The target is an oxidoreductase-like domain-containing protein from Gammaproteobacteria.

Target sequence: MRQLIDQIRTQIPFDLSEEERCGESCHGCSGKLLIYLESELDEWEAKLDQGVVPGFADLSRLAGKARKIATVLRRNGLMPEEAQA

Starting antibody Fv, each chain numbered sequentially: VH: QVQLQESGAELMKPGASVKLSCKTSGYTLKNSYMEWLKQRPGHGLEWVGEINLKKGSTKYNEKFKGRATFTADTSSNMAYMQLSSLTTEDSAIYYCARAEVSLNPWKNYWGQGTSVTVSS VL: DIVMTQSPSSLSVSAGEKVTLSCKSSQSSDDDDFDNNDAAWYQQKPGQAPKLLIYGNSTRASGVPDRFTGSGSGTDFTLTISSVQAEDLAVYYCQNLVGIPLTFGAGTKLELK

Here is the predicted structure of the unmutated complex.
């Protein structure tokens, strides 16, 4: 879980300004999605600090949310397009 | 590469207990999960439960009614499933599978399966 | 428990045909602003362990051919094979990725005519 959170914090641009998040037009509301995802990460870090042990489904849910949000961010030009492998 | 080697086929009597093993070769397991699955002909795949290989914490499918027990030995890279109070309904192939979740790619590895036959 | 309902139970097609397999989850999305439903797809050939094809509804696992395409929205998930090959003869399972138990569908058997 901590390793997944670190990966998400590294790859998702949580440090964008409000102007950068919602440039000319805010399609899919990237700012709202970034706030949502960051709150999910913070919640999990607090749970881990309390000794909660996640299951596979918890990791899968968080990874899935991050993947869906990254797709929106790429569509809105806020993340680089990944090369297809 | 990560490979999973399961123990050999088991022939059991009703009411007995069986302990299946799963050996991982390759890189360290401390930050991953071991999933256990049951497959009966005509019933598809069924999730038995999982163990966190680092912390030793377990989650079980309620359908196994506390009859399944997972353990792990990180020093030998071994995971175990014990199934007690066997019935003919427990006759199946049992898989261990390792799951490593990341944004991309996911890594998912399966053992070859262990056949358990319970006959009266 | 989340029930994953697959259809059809079996399918017989000619090589080169397009096929679509369906999987439906009994669990609807919650009231949040975000669709949290997520599924995986596995291929199991006779005498072999299952192989991961698709995770996160639409992401192909490493080494999976481009003819396999996953999609999903809400409780509905699909696996499409754009041009069936002889080596695609298998049983295909969907799995819920979001709740315990991590339930599987009953499977769809794909056969060539």
């Amino acid at each position: 879980m901590r390793q997944l959170i670190d990966q998400i914090r590294t790859q998702i641009p949580f440090d964008l300004s409000e102007e950068e998040r919602c440039g000319e037009s805010c399609h899919g509301c990237s700012g709202k999605l970034l706030i949502y995802l960051e709150s999910e990460l913070d919640e999990w870090e607090a749970k881990l600090d309390q000794g909660v042990v996640p299951g596979f489904a918890d990791l899968s849910r968080l990874a899935g949310k991050a993947r869906k949000i990254a797709t929106v961010l790429r569509r809105n030009g806020l993340m680089p397009e990944e090369a297809q492998a | 590469q990560v490979q999973l080697q399961e123990s050999g086929a088991e022939l059991m009597k009703p009411g007995a207990s069986v302990k299946l093993s799963c050996k991982t070769s390759g890189y360290t397991l401390k930050n991953s999960y071991m999933e256990w699955l049951k497959q009966r002909p005509g019933h598809g795949l069924e999730w038995v439960g999982e163990i966190n290989l680092k912390k030793g914490s377990t989650k079980y499918n309620e359908k196994f009614k506390g009859r399944a027990t997972f353990t792990a030995d990180t020093s030998s890279n071994m995971a175990y499933m014990q199934l007690s109070s066997l019935t003919t309904e427990d006759s199946a192939i049992y898989y261990c599978a390792r799951a490593e979740v990341s944004l991309n790619p996911w890594k998912n590895y399966w053992g070859q399966g262990t056949s358990v036959t319970v006959s009266s | 428990d989340i029930v994953m309902t697959q259809s059809p139970s079996s399918l017989s097609v000619s090589a080169g045909e397009k096929v679509t397999l369906s999987c439906k989850s009994s669990q609807s999305s919650d009231d949040d602003d975000f669709d949290n439903n997520d599924a995986a797809w596995y291929q199991q050939k006779p005498g072999q362990a299952p192989k991961l094809l698709i995770y996160g509804n639409s992401t192909r696992a490493s080494g999976v051919p481009d003819r396999f395409t996953g999609s999903g929205s809400g409780t509905d998930f699909t696996l499409t094979i754009s041009s069936v090959q002889a080596e695609d003869l298998a049983v295909y399972y969907c799995q819920n990725l979001v709740g315990i138990p991590l339930t599987f569908g009953a499977g769809t058997k794909l056969e060539l005519k």

All structures and outcomes here are computed predictions, untested by experiment.

## Candidate 1

Taking the starting design as the reference, are heavy-chain Y33F, K55D and L103F with light-chain S29L predicted to strengthen, weaken or preserve binding?

Result: Weaken, by this estimate, so the reference stays. In the reference, heavy-chain Tyr33 hydrogen-bonds to the backbone of target Pro54, Lys55 rests against target Val53, and Leu103 nestles among target Gln7, Ile8, Gln11 and Ala66. Light-chain Ser29 makes no lasting contact. The candidate cannot be placed reliably, and no single mutation can be blamed.

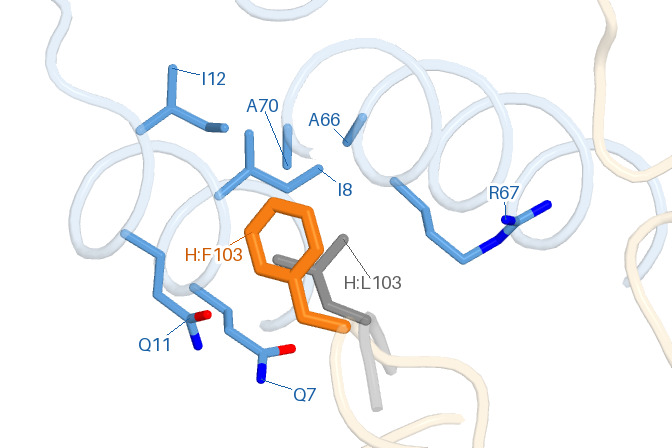
Heavy-chain L103F near target Gln7, Ile8, Gln11 and Arg67, with the old side chain gray, the new one orange and target residues blue. Only one of the repeated predictions is pictured each time, with dashes for its possible hydrogen bonds; the text follows the consensus of the predictions, so the two can differ.

## Candidate 2

Will heavy-chain Y33F with light-chain D33P let the binder engage the target more strongly?

Result: No, about as strongly in the prediction, and neither is kept. Without its hydroxyl, heavy-chain Phe33 loses the hydrogen bond to target Pro54 but lies against Gly55, Phe56 and Leu59, suggesting that the ring matters more than the bond. Light-chain position 33 has no stable contact either way.

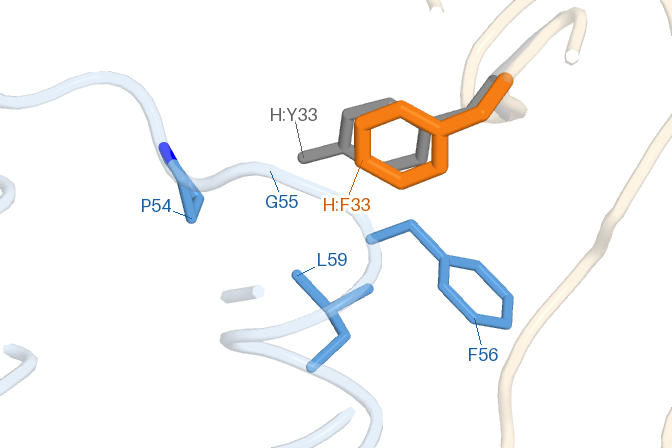
Heavy-chain Y33F beside target Pro54, Gly55, Phe56 and Leu59.

## Candidate 3

Does the variant with heavy-chain Y33D and light-chain L97F outperform the reference at binding?

Result: No, it is predicted to underperform and is dropped. Its position on the target is uncertain. Aspartate replaces a ring with a charge beside nonpolar target Leu59, a plausible cost. Light-chain Leu97, whose backbone bonds to target Ser60, also gives way to something bulkier.

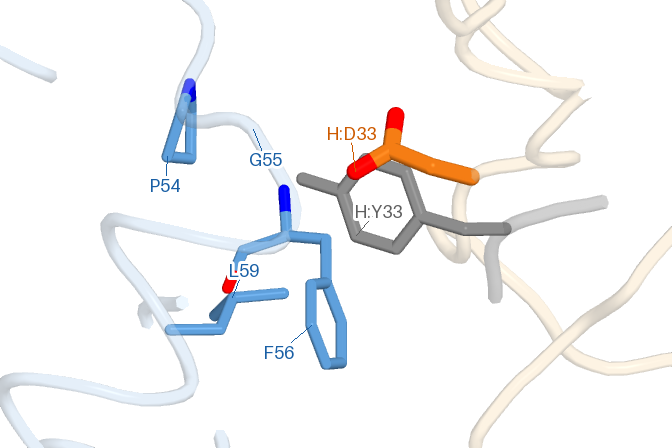
Heavy-chain Y33D with target Pro54, Gly55, Phe56 and Leu59.

## Candidate 4

How does predicted affinity change with heavy-chain L103F and light-chain N57D?

Result: It holds steady, and the reference stands. Heavy-chain Phe103 keeps the backbone hydrogen bonds to target Gln7 and Arg67 and occupies much the same site as leucine. Light-chain Asp57 forms a salt bridge with target Lys68, which asparagine only grazes. An exposed ion pair may gain little over contact with water.

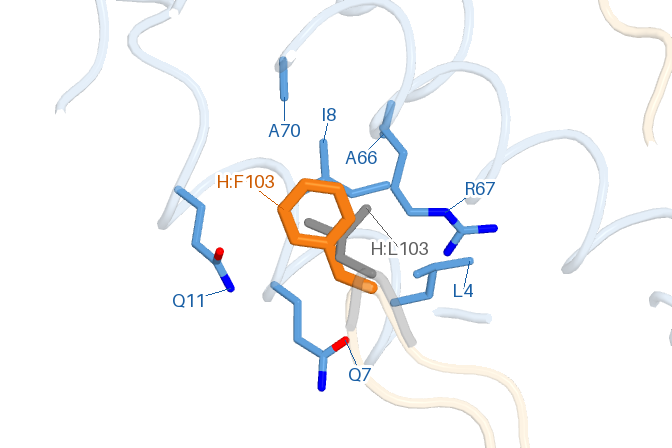
Heavy-chain L103F among target Gln7, Ile8, Gln11, Ala66 and Arg67.

## Candidate 5

If we swap in heavy-chain N31F and E50R, does the binder hold on any differently?

Result: Yes, its predicted hold is far weaker, and both are discarded. No dependable pose emerges. Heavy-chain Asn31 only brushes target Gln3, whereas Glu50 lies against target Phe56 and hydrogen-bonds to its backbone. A long, positive arginine probably cannot fill that role, making it the likelier cause.

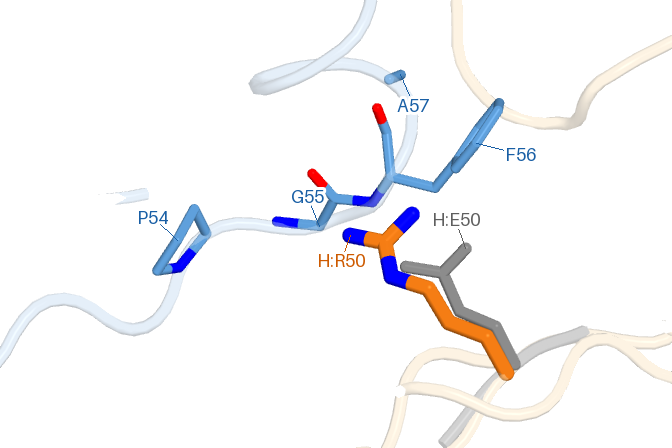
Heavy-chain E50R, laid onto the reference pose, near target Gly55, Phe56 and Ala57.

## Candidate 6

Does heavy-chain S102T with light-chain F34W, N36D and Y55A compromise binding?

Result: Yes, predicted binding suffers, so none is kept. In the reference, heavy-chain Ser102 and light-chain Tyr55 both meet target Arg67. Light-chain Phe34 sits against target Tyr36, Lys65, Lys68 and Ile69, and Asn36 against target Arg61 and Lys65. Tryptophan may crowd its site and alanine removes a ring, but the pose is too uncertain to tell.

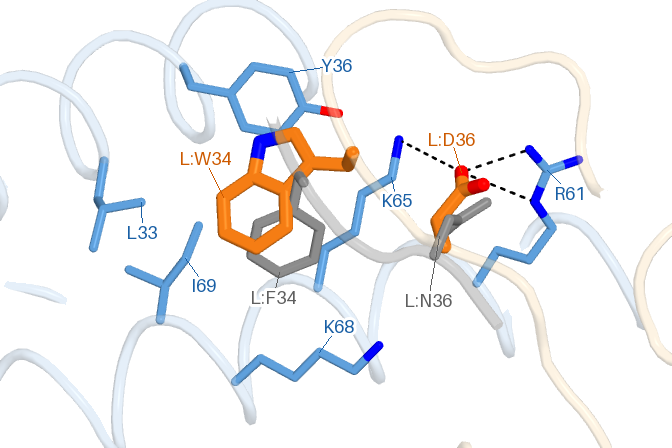
Light-chain F34W and N36D near target Tyr36, Arg61, Lys65, Lys68 and Ile69.

## Candidate 7

What is your best estimate of the effect of heavy-chain K30V and Y33F on binding?

Result: They strengthen it, by this estimate, and this becomes the reference. Phe33 again trades the bond to target Pro54 for contact with Phe56. Val30 just reaches target Gln3, where lysine has no stable contact. Since Y33F brings no gain in candidate 2, K30V may be responsible, though so faint a contact explains little.

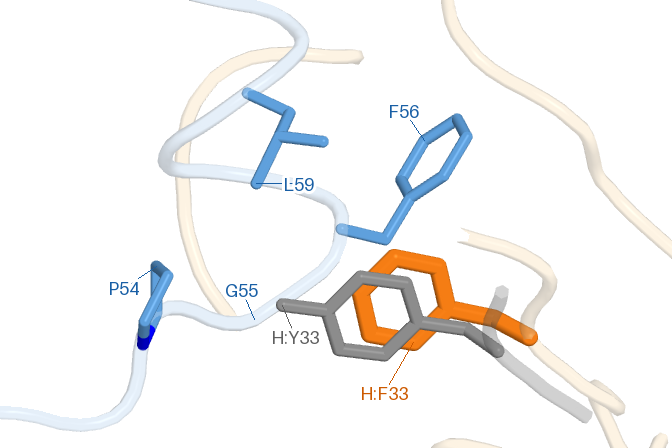
Heavy-chain Y33F against target Gly55, Phe56 and Leu59.

## Candidate 8

Will heavy-chain S102M and W106E make the binder engage more strongly?

Result: No, far less strongly in the prediction, and the reference stays. The model finds no reliable placement. Heavy-chain Trp106 covers target Phe56, Ser60 and Arg67, so glutamate would put a charge against a nonpolar ring. Methionine may also overfill the space where Ser102 skims target Leu4, Gln7, Ala63 and Arg67.

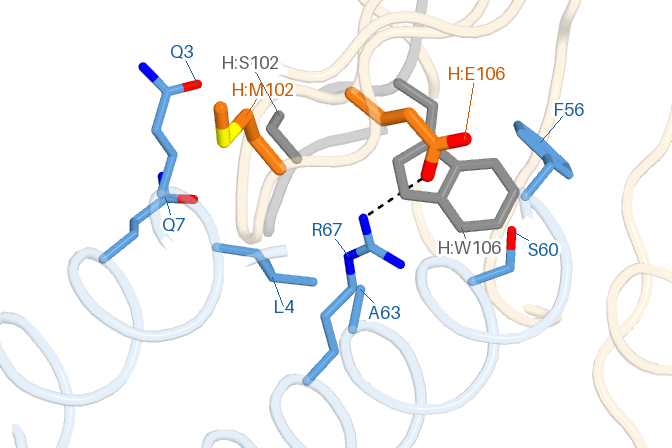
Heavy-chain S102M and W106E near target Leu4, Gln7, Phe56, Ser60 and Arg67.

## Candidate 9

Does the heavy-chain F33Y and E50D variant outperform the reference?

Result: No, it is predicted to underperform and is set aside. Its pose is unresolved. Tyrosine at heavy-chain position 33 is accommodated in the starting design, so suspicion falls on Asp50. It keeps glutamate's charge but is one carbon shorter, perhaps too short to reach the backbone of target Phe56.

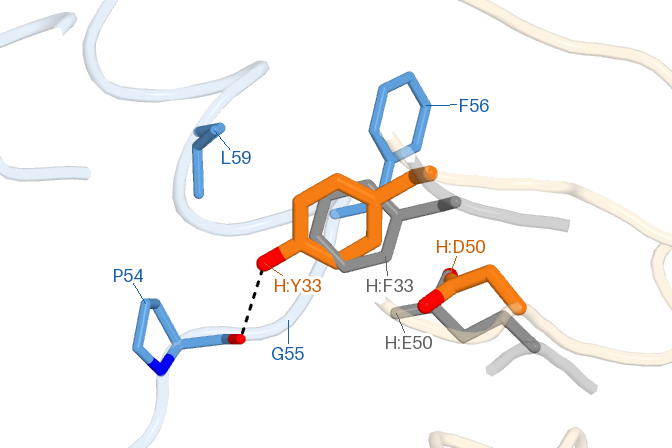
Heavy-chain F33Y and E50D beside target Pro54, Gly55, Phe56 and Leu59.

## Candidate 10

Describe the change in predicted affinity from heavy-chain V30P and L103R with light-chain D35R and Y55E.

Result: It falls sharply, and all are dropped. No trustworthy pose remains. Arginines replace heavy-chain Leu103 and light-chain Asp35, whose backbones bond to target Arg67 and Lys68 respectively, so charge repulsion is plausible. Losing the light-chain Tyr55 ring beside target Arg67, or stiffening the heavy-chain loop with Pro30, could also contribute.

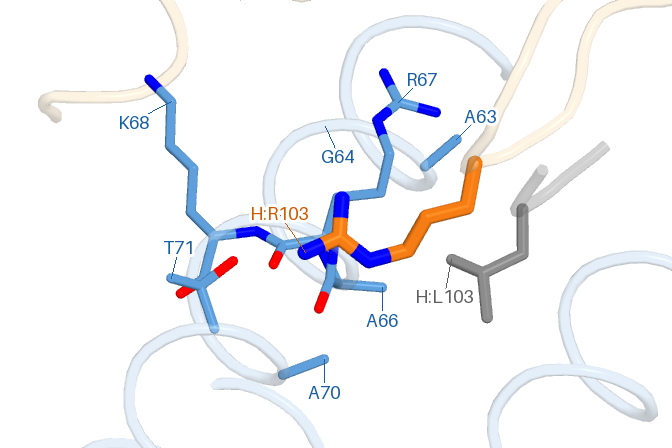
Heavy-chain L103R, laid onto the reference pose, near target Ala66, Arg67 and Lys68.

## Candidate 11

With heavy-chain E50D and K59I swapped in, does the binder's hold change?

Result: Yes, it loses much of its predicted hold, and neither is kept. The placement is again doubtful. Shortening heavy-chain Glu50 threatens the bond to target Phe56, while branched isoleucine replaces the flexible Lys59 lying over target Gly55. Both candidates containing E50D lose ground, suggesting that length matters at position 50.

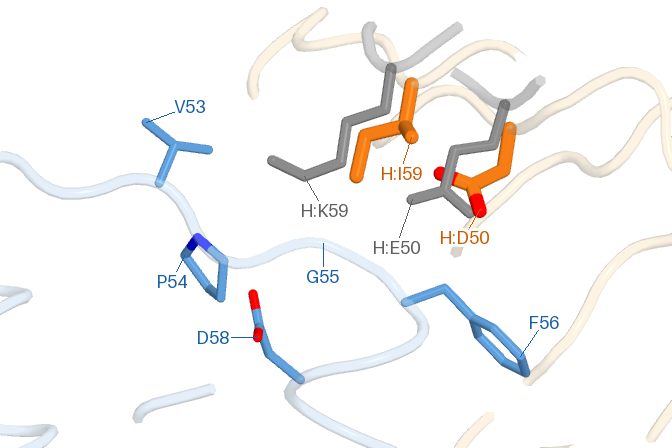
Heavy-chain E50D and K59I near target Val53, Gly55 and Phe56.

## Candidate 12

Tell me whether heavy-chain L103F with light-chain D38T compromises binding.

Result: Yes, predicted binding is compromised, and the reference stands. Heavy-chain Phe103 keeps its backbone bonds and extends to target Ile12 and Ala70. Light-chain Thr38, however, only grazes target Ser60 and Lys68, giving up the salt bridge from Asp38 to that lysine. As L103F is tolerated in candidate 4, the lost charge is the likelier cause.

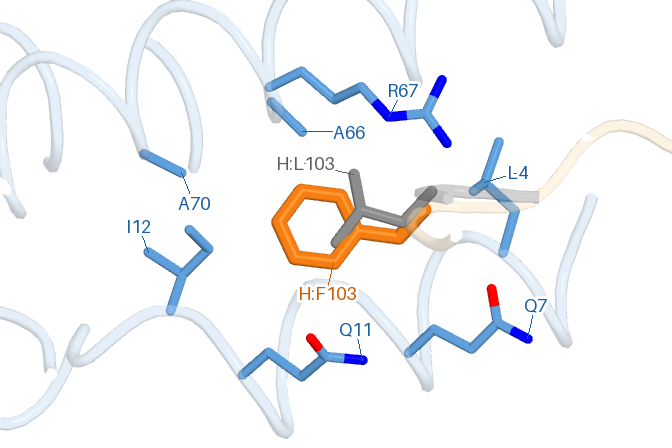
Heavy-chain L103F among target Gln11, Ile12, Ala66, Arg67 and Ala70.

## Candidate 13

Would you estimate that heavy-chain A99M and N104L strengthen, weaken or preserve binding?

Result: Strengthen, by this estimate, giving a new reference. Met99 touches target Phe56 as alanine does, but offers more nonpolar surface. Leu104 settles against target Arg67, which asparagine only skims, perhaps using arginine's hydrocarbon stem. Heavy-chain Asn31 also gains a bond to the backbone of target Met1. Either mutation could account for the gain.

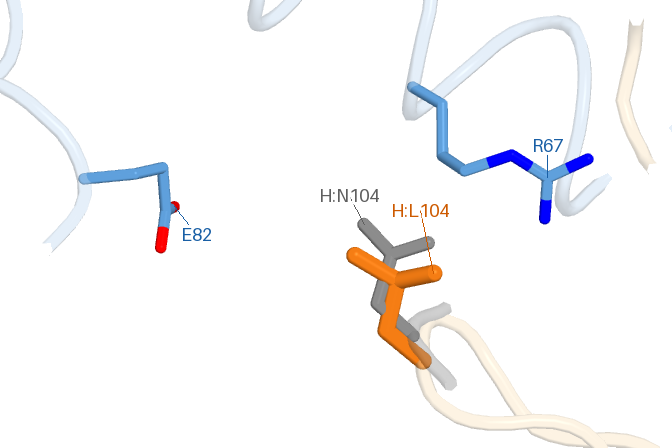
Heavy-chain N104L near target Arg67 and Glu82.

## Candidate 14

Will light-chain D30G, N37Q, Y55R and L97F let the binder engage more strongly?

Result: No, less strongly in the prediction, so none carries forward. Gln37 loses the backbone bond from Asn37 to target Lys68, and Arg55 loses a faint contact with target Arg67. Phe97 still meets target Phe56, but its backbone bond moves from target Ser60 to Arg61. Position 30 stays out of contact. Heavy-chain bonds to target Met1 and Gln7 vanish while one to Val53 appears, suggesting a shifted fit.

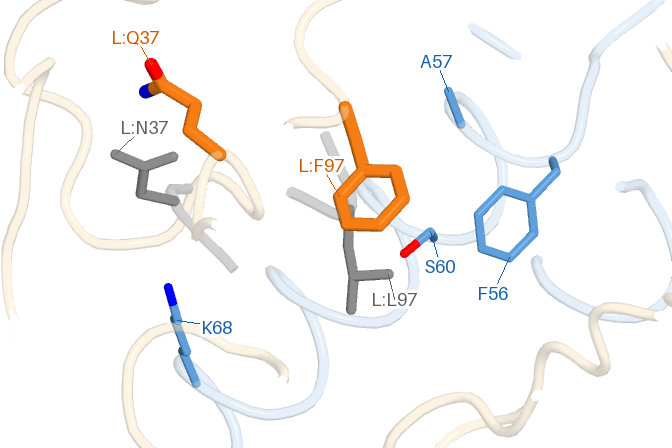
Light-chain L97F and N37Q near target Phe56, Ser60 and Lys68.

## Candidate 15

Does the variant with heavy-chain P105E and W106L and light-chain D33P and V98L outperform the reference?

Result: Yes, it is predicted to outperform and becomes the reference. Heavy-chain Leu106 gives up target Ser60 but stays on Phe56, which heavy-chain Glu35 now also touches. Glu105 comes just within reach of oppositely charged target Arg67. Light-chain Pro33 rests on target Leu33 and Tyr36, while Leu98 retains the backbone bond to target Arg61. These gains may outweigh the lost bond from heavy-chain Leu103 to target Gln7, but no mutation is isolated.

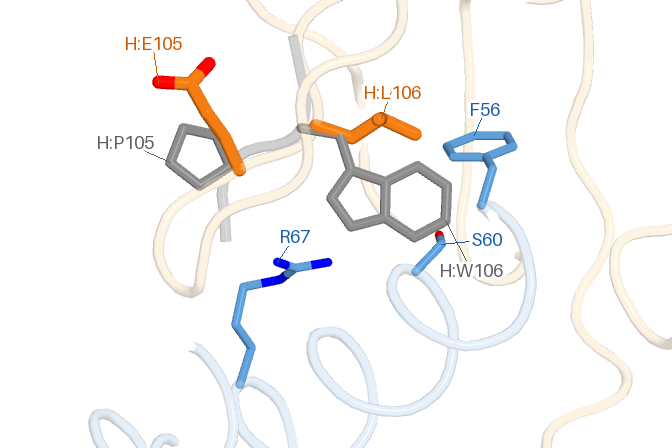
Heavy-chain W106L and P105E near target Phe56, Ser60 and Arg67, with the old binder laid onto the new pose.

## Candidate 16

What happens to predicted affinity with heavy-chain N52D and light-chain D35G, A39L and N57G?

Result: It rises, and all four are kept. None of these positions holds a stable target contact before or after, so direct contacts do not explain the gain. The loops may settle differently: light-chain Asp32 now lies against target Lys65 and Asn36 hydrogen-bonds to target Lys68, although Asp31 approaches the like-charged target Glu40.

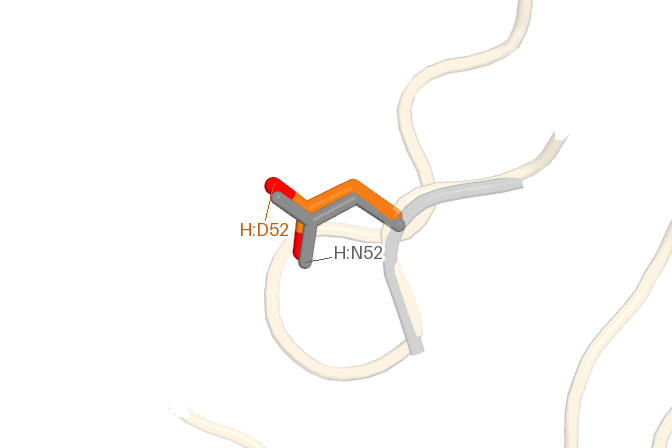
Heavy-chain N52D, with no target residue close enough to be drawn.

## What the predictions favor

The best design is candidate 16, which accumulates the mutations of candidates 7, 13, 15 and 16. It has a confidently modelled interface and far better predicted binding than the start.

Final sequence: VH: QVQLQESGAELMKPGASVKLSCKTSGYTLVNSFMEWLKQRPGHGLEWVGEIDLKKGSTKYNEKFKGRATFTADTSSNMAYMQLSSLTTEDSAIYYCARMEVSLLELKNYWGQGTSVTVSS VL: DIVMTQSPSSLSVSAGEKVTLSCKSSQSSDDDPFGNNDLAWYQQKPGQAPKLLIYGGSTRASGVPDRFTGSGSGTDFTLTISSVQAEDLAVYYCQNLLGIPLTFGAGTKLELK

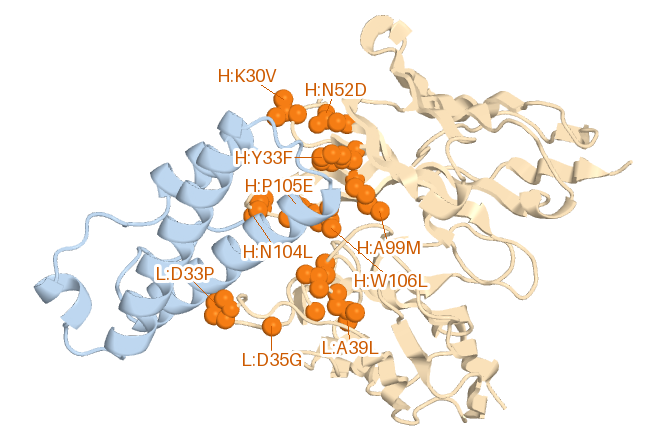
The final complex, with the target pale blue, the binder pale orange and side chains that differ from the start as orange spheres.

The predictions favor a largely nonpolar enclosure for target Phe56, built from heavy-chain Phe33, Met99, Val101 and Leu106 and light-chain Leu97. Beside it, heavy-chain position 50 appears to need glutamate to reach the target backbone. Heavy-chain position 103 suits leucine or phenylalanine against target Ile8, Gln11 and Ala66, with its backbone bonded to Arg67.

On the light chain, they favor nonpolar Pro33 against target Leu33 and Tyr36, and Phe34 against target Lys68 and Ile69. Polar Asn36 and Asn37 hydrogen-bond to target Lys68, and Asp38 seems worth retaining.

They disfavor charges at heavy-chain positions 33, 103 and 106, aspartate or arginine in place of heavy-chain Glu50, and added arginines near target Arg67 and Lys68. Because every candidate changes several residues, these preferences remain inferences.